Designing a nanobody against a response regulator receiver domain

The starting design is a 125-residue nanobody with no reliable modelled position on its target, a response regulator receiver domain-containing protein. All structures and changes in binding here come from computation, not experiment.

Target: MRCLLIDDSPRYLRAARALLEREGVAVVGMAQTGEEALARVAELRPDVTLVDINLSGESGFDLARRLTSGQHHDGRPQVILISSHSADDFEDLIESSPAAGFLDKSNLSAAAIASLVGAD

Starting nanobody: EVQLVESGGGLVQPGGSLRLSCAASGFTSFNYAYAWFRQAPGKEREGVSGIRVNNGNTYYADSVKGRFTISSDNAKNTVYLQMNSLRPEDTAVYYCARQRINLYGVLDPSNYSYWGKGTLVTVSS

A model of the two together, with the target as the first chain:
């Protein structure tokens, strides 16, 4: 599984990459902004993209919509929203989101990602 | 307004079968995790079986594996639980539930925001 991480915290990006790679997920890239994220998705074609909902300059909900608007099924990225806050804090935005799932950052793991986006 | 309506409960003899249905209405999308939970008198509510409609993944408590099958009919926005080889210990109120967004832990009741009113299953001679 090839994963792209999007978060405006370099510290979090390093920690999340280390955790996921230890658990067997290939972190193929990282980005700190929405524009960088779009460029890296086009370049790297990840299987899953983790998007922090609190990004500088753009909401992670808006970025998730932009990332999933593609018409190509075989290259369509799966987006998981990540946050330090509960999903309950974002009820309306979640209801309209095309994201495959939502994870609290404290529950990040390879197993959680596979559960949300993987087919067995 | 969103709604989950269970049906198919009843009285059945040990070794018998029942099929529970959960009709979902009012949701913007059916493509989320649904699960059946059950609660016997004097016991905690427990996860029985779950399905992520968006990817087809299914989950079962160890106590029901091989006897129960969860499925969905996306055209009818309905989730089913086929219960075979029923035992007296399967007697409980069965609840259908839906996650607000796909969360990790399909059989964890704390991850569910929408609940039906339940349907009673009694397995007795």
């Amino acid at each position: 599984m090839r994963c792209l991480l999007i978060d405006d915290s370099p510290r979090y990006l390093r920690a999340a990459r280390a955790l996921l790679e230890r658990e067997g997920v290939a972190v193929v890239g990282m980005a700190q902004t929405g524009e960088e994220a779009l460029a890296r998705v086009a370049e790297l074609r990840p299987d899953v993209t983790l998007v922090d909902i609190n990004l500088s300059g753009e909401s992670g909900f808006d970025l998730a919509r932009r990332l999933t608007s593609g018409q190509h099924h075989d290259g369509r990225p799966q987006v998981i929203l990540i946050s330090s806050h509960s999903a309950d804090d974002f009820e309306d935005l979640i209801e309209s989101s095309p994201a495959a799932g939502f994870l609290d950052k404290s529950n990040l793991s390879a197993a959680a990602i596979a559960s949300l986006v993987g087919a067995d | 307004e969103v709604q989950l309506v269970e049906s198919g409960g009843g009285l059945v003899q040990p070794g018998g079968s029942l099929r529970l249905s959960c009709a979902a209405s009012g949701f913007t999308s059916f493509n989320y995790a649904y699960a059946w939970f059950r609660q016997a008198p004097g016991k905690e509510r427990e996860g029985v079986s779950g399905i992520r409609v968006n990817n087809g993944n299914t989950y079962y408590a160890d106590s029901v594996k091989g006897r129960f099958t969860i499925s969905s009919d996306n055209a009818k926005n309905t989730v089913y639980l086929q219960m075979n080889s029923l035992r007296p210990e399967d007697t409980a109120v069965y609840y259908c539930a839906r996650q607000r967004i796909n969360l990790y832990g399909v059989l964890d009741p704390s991850n569910y925001s929408y609940w039906g009113k339940g349907t009673l299953v009694t397995v007795s001679s």

Residues are numbered sequentially along each chain, without an antibody numbering scheme. Each mutant is compared with the parent sequence, the best design up to that point.

1. What happens if the nanobody's CDR3 takes arginine 100 to lysine, isoleucine 101 to methionine and asparagine 102 to tyrosine, where no contacts are yet defined? The trio is predicted to diminish binding and is set aside. The mutant also lacks a dependable pose, so contacts cannot explain the result.

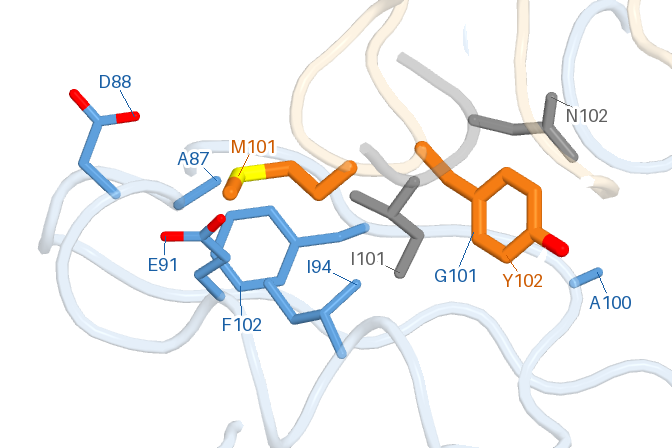
Isoleucine 101 to methionine and asparagine 102 to tyrosine with target Glu91, Ile94 and Phe102, showing old side chains in gray, new in orange and target residues in blue. Dashes in these pictures mark polar contacts in a single prediction; some don't hold up in repeat predictions, and the text doesn't count them.

2. How about asparagine 55 to tyrosine in CDR2, again with no known partners? This is predicted to boost binding greatly, and the mutant becomes the parent sequence. The nanobody now has a defined position, with Tyr55 hydrogen-bonding to target Gln78 and the Leu116 backbone while resting against Val117 and Gly118. A ring with a polar tip probably suits this helix end, which offers both nonpolar surface and exposed backbone.

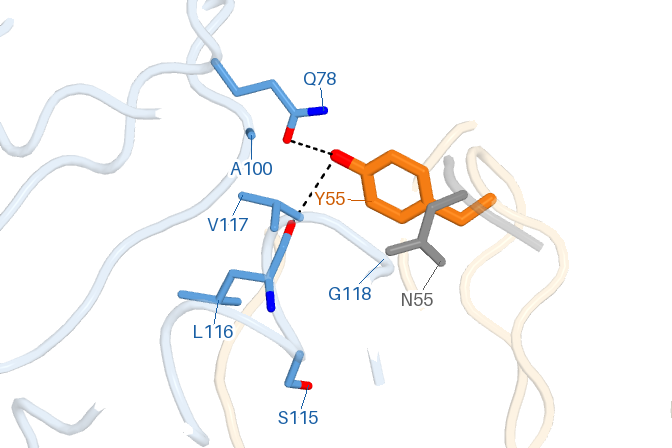
Asparagine 55 to tyrosine, with target Gln78, Leu116, Val117 and Gly118.

3. What follows from isoleucine 101 to phenylalanine, leucine 103 to tyrosine and tyrosine 104 to arginine? The original residues lie, respectively, against target Ile94, Gly101 and Phe102; against Phe102; and against Ala112 and Ser115. The modelled interaction gets much weaker, and the parent sequence stays. The nanobody no longer settles in place, perhaps because of added bulk or charge on a largely nonpolar surface.

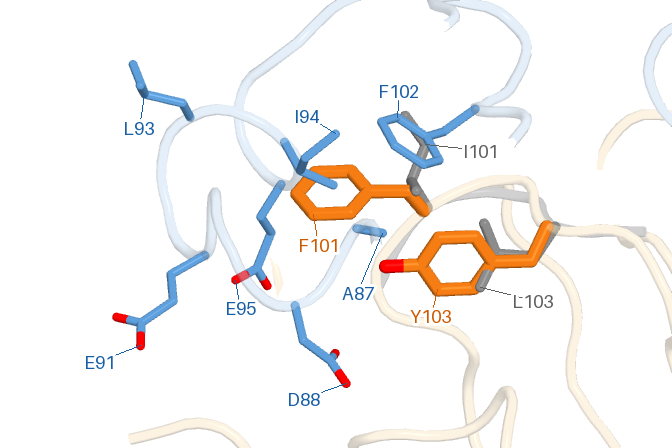
Isoleucine 101 to phenylalanine and leucine 103 to tyrosine, overlaid on the parent pose near target Glu91, Ile94 and Phe102.

4. How does the nanobody fare with tyrosine 55 to tryptophan, tyrosine 59 to histidine and leucine 103 to isoleucine? Tyr55 holds the target's helix end, Tyr59 touches and hydrogen-bonds to target Asp120, and Leu103 meets target Phe102. The set is predicted to be very damaging and is dropped. Trp55 loses the hydrogen bond to Gln78, His59 keeps its bond but not its packing, and Ile103 only grazes target Phe102 and Leu116. Several small losses may add up.

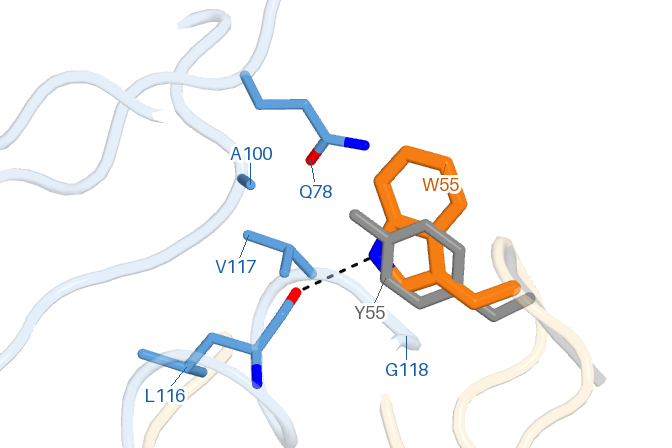
Tyrosine 55 to tryptophan, beside target Gln78, Leu116, Val117 and Gly118.

5. What does isoleucine 101 to phenylalanine do alone, replacing the residue against target Ile94, Gly101 and Phe102? It is predicted to be advantageous and is carried forward. The ring lies along a target helix at Ala87, Glu91, Ile94 and Glu95. The nanobody's Tyr114 loses a hydrogen bond to Glu95, but its Arg100 gains salt bridges to Glu91 and Asp92. Broader packing and better charge pairing likely both help, and the third mutant's trouble probably involved its other substitutions.

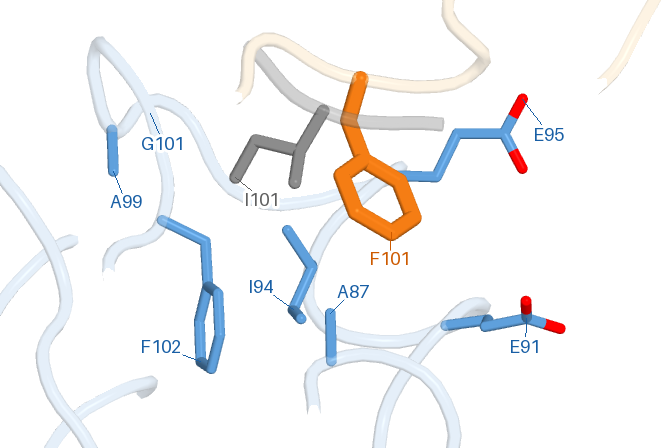
Isoleucine 101 to phenylalanine, with target Ala87, Glu91, Ile94 and Glu95.

6. What comes of arginine 52 to tyrosine, arginine 100 to tyrosine and phenylalanine 101 to aspartate? Arg52 hydrogen-bonds to target Ser115, Arg100 pairs with Glu91, Asp92 and Glu95, and Phe101 covers the same acidic helix. Predicted binding falls sharply, so none is kept. No clear pose remains, plausibly because the mutant sheds positive charge and brings a carboxylate toward acidic residues.

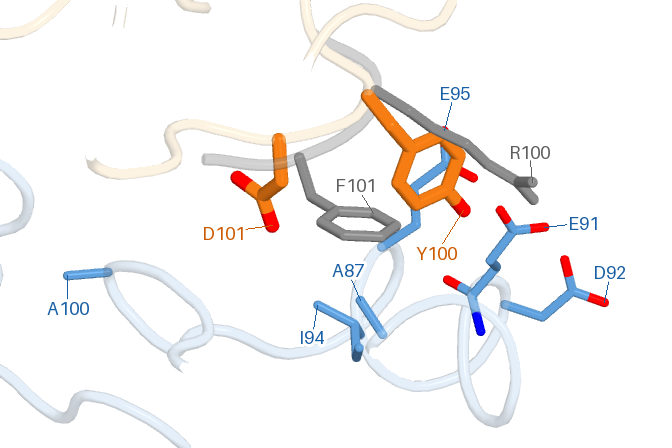
Arginine 100 to tyrosine and phenylalanine 101 to aspartate, overlaid on the parent pose near target Glu91, Asp92 and Glu95.

7. What about asparagine 102 to phenylalanine? This nanobody residue hydrogen-bonds to the backbone of target Ala100 and pairs backbone to backbone with target Phe102. The substitution is predicted to diminish binding severely and is discarded. The nanobody's placement becomes uncertain. A bulky ring cannot offer the amide's hydrogen bonds and may also crowd the backbone pairing.

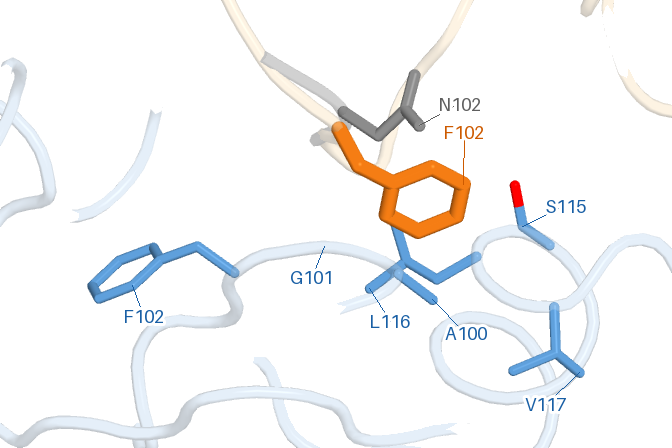
Asparagine 102 to phenylalanine, overlaid on the parent pose near target Ala100, Gly101 and Phe102.

8. How does tyrosine 59 to asparagine affect a position that touches and hydrogen-bonds to target Asp120? The modelled interaction gets weaker, and tyrosine stays. Asn59 finds no lasting partner, while the nanobody's Tyr55 and Asn57 lose hydrogen bonds to the backbones of Leu116 and Asp120. The shorter side chain probably falls out of reach, loosening its neighbours.

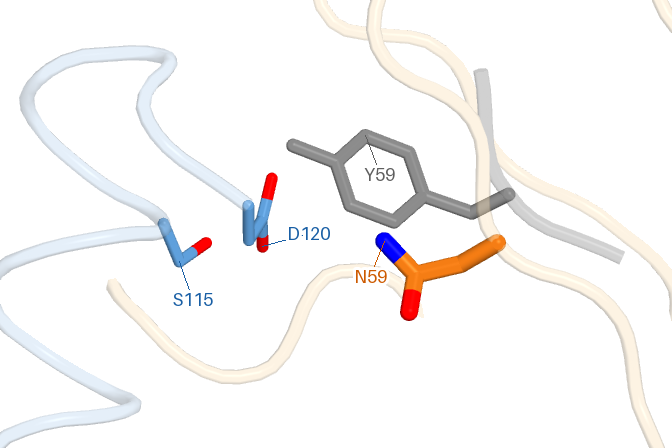
Tyrosine 59 to asparagine, with target Ser115 and Asp120.

9. And tyrosine 104 to tryptophan, where the original ring rests on target Ala111, Ala112 and Ser115? The substitution is predicted to be tolerated, with essentially no change, so the parent sequence stands. Trp104 touches target Asn107 and Ala112, and the nanobody's Tyr59 gains a hydrogen bond to Ser115. The larger ring seems to trade one patch for another.

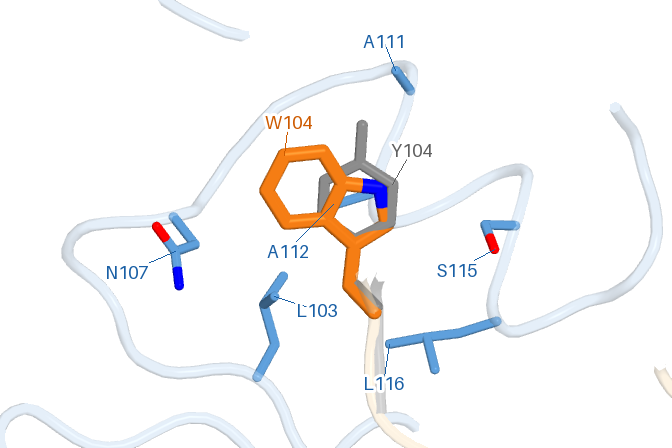
Tyrosine 104 to tryptophan, among target Asn107, Ala111, Ala112 and Ser115.

10. What does tyrosine 59 to arginine make of the contact with target Asp120? It is predicted to be damaging and is not retained. Despite its opposite charge, Arg59 makes no stable contact. The same neighbouring bonds vanish as with asparagine, though the nanobody's Asn57 picks up the Ser115 backbone. Length alone is apparently insufficient, and tyrosine's rigid ring may be what positions its hydroxyl.

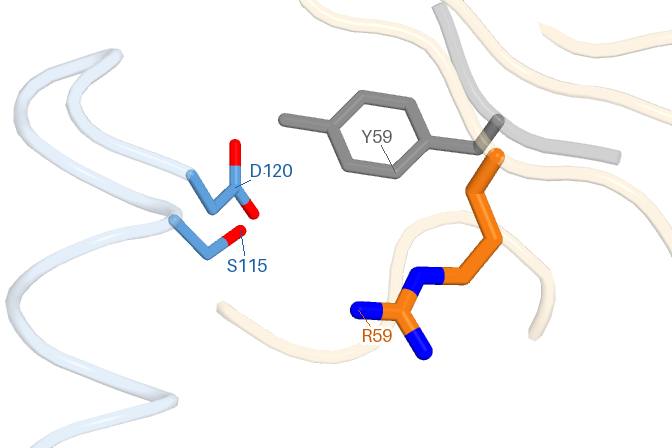
Tyrosine 59 to arginine, with target Ser115 and Asp120.

11. What is the effect of arginine 100 to asparagine, at the residue forming salt bridges with target Glu91, Asp92 and Glu95? A large drop in binding is predicted, and arginine remains. Asn100 manages only a hydrogen bond to Glu91. It likely lacks both the charge and the reach to engage this acidic cluster.

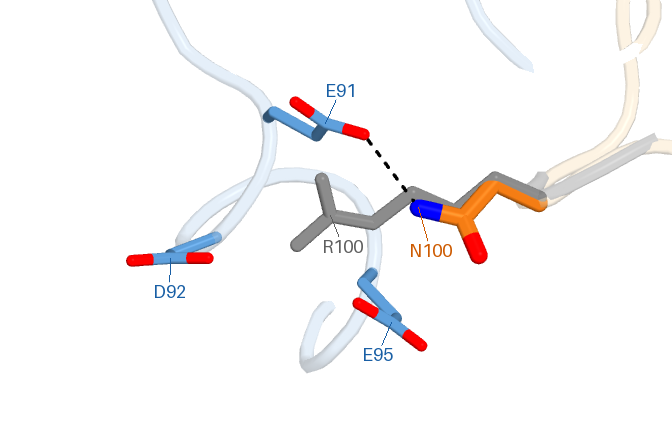
Arginine 100 to asparagine, facing target Glu91, Asp92 and Glu95.

12. Where do tyrosine 55 to leucine, arginine 100 to leucine and asparagine 102 to alanine lead? The originals engage the target's helix end, its acidic cluster and its backbone at Ala100 and Phe102. The modelled interaction gets far weaker, and the mutant is abandoned. It has no settled pose, perhaps because polar side chains disappear from all these sites at once.

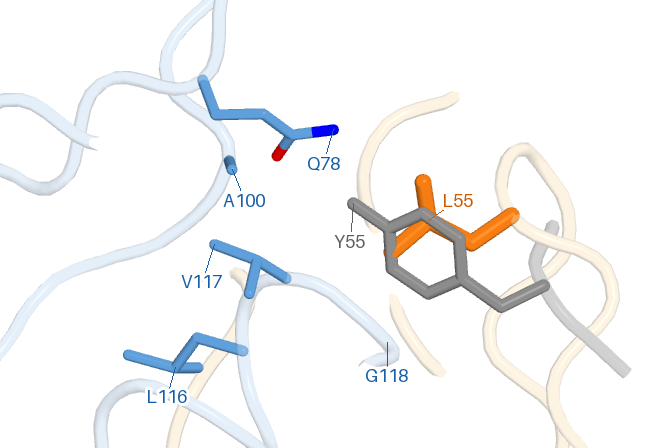
Tyrosine 55 to leucine, with target Gln78, Leu116, Val117 and Gly118.

13. How about asparagine 57 to lysine, tyrosine 59 to phenylalanine and phenylalanine 101 to isoleucine? Asn57 hydrogen-bonds to target Gly118 and Asp120, Tyr59 also holds Asp120, and Phe101 lies on the acidic helix. Together they are predicted to be highly damaging and are left behind. The pose becomes unreliable. Isoleucine 101 supported a pose earlier, so disrupted hydrogen bonding around Asp120 is a reasonable suspect.

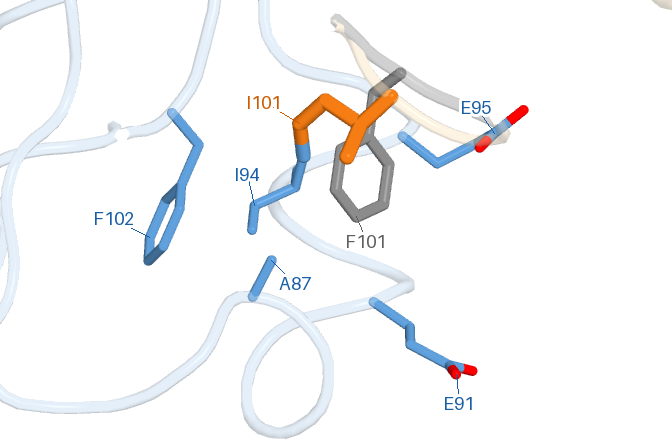
Phenylalanine 101 to isoleucine, near target Ala87, Glu91, Ile94 and Glu95.

14. What results from tyrosine 32 to lysine, tyrosine 55 to histidine and leucine 103 to valine? Tyr32 in CDR1 has no regular partner, Tyr55 hydrogen-bonds to target Gln78 and Leu116, and Leu103 meets target Phe102. The combination is predicted to boost binding and becomes the parent sequence. His55 hydrogen-bonds to the Ser115 and Gly118 backbones while still resting on Val117 and Gly118. Lys32 stays unengaged, Val103 brushes target Phe102 and Leu116, and the nanobody's Phe101 now also reaches target Phe102. A compact polar ring may suit the helix end, but no single substitution can take the credit.

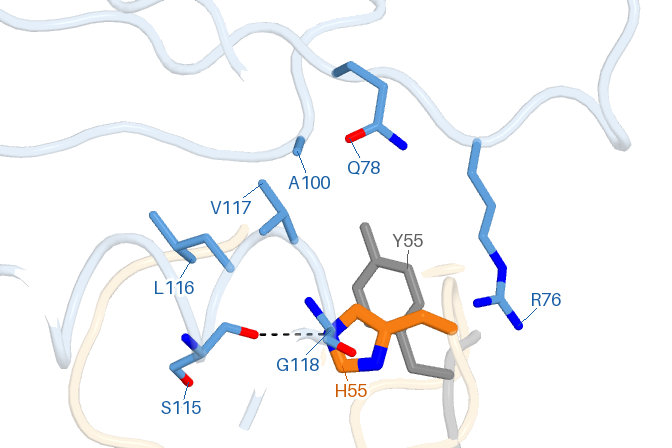
Tyrosine 55 to histidine, with target Ser115, Leu116, Val117 and Gly118.

15. What does arginine 100 to leucine do alone, at the salt bridges to target Glu91, Asp92 and Glu95? It is predicted to diminish binding, so arginine is kept. Leu100 still lies against Glu91 and Glu95 but cannot pair with their charges. That packing may explain why the loss is milder than with asparagine, although the parent sequences differ.

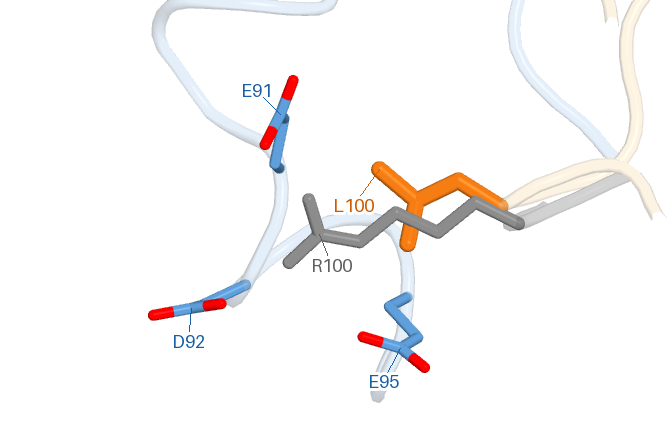
Arginine 100 to leucine, facing target Glu91, Asp92 and Glu95.

The best design overall is the fourteenth mutant, with Lys32, His55, Phe101 and Val103 replacing the starting residues. It has a well-defined modelled interface and is predicted to bind far better than the start.

Final nanobody: EVQLVESGGGLVQPGGSLRLSCAASGFTSFNKAYAWFRQAPGKEREGVSGIRVNHGNTYYADSVKGRFTISSDNAKNTVYLQMNSLRPEDTAVYYCARQRFNVYGVLDPSNYSYWGKGTLVTVSS

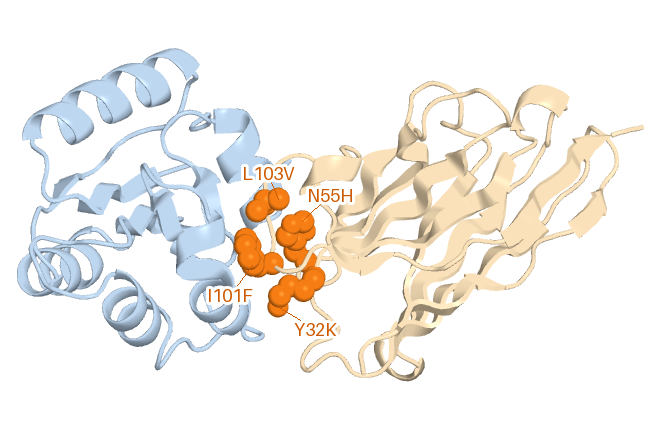
The final complex, with the target pale blue, the nanobody pale orange and side chains differing from the start as orange spheres.

What, then, does this target want from a binder? In CDR3, the predictions favor a long, positive side chain at 100 for target Glu91, Asp92 and Glu95, and an aromatic ring at 101 beside target Ile94. They favor a small amide at 102 against the target's backbone, and tyrosine or tryptophan at 104 over target Ala112.

In CDR2, they favor a hydrogen-bonding ring, histidine or tyrosine, at 55 for the helix end, and tyrosine at 59 for target Asp120. Arg52 and Asn57 complete the network from target Ser115 to Asp120, though neither is tested alone. The predictions argue against removing the charge at 100, placing a bulky ring at 102, or giving up the ring at 59, even for a charge that looks complementary.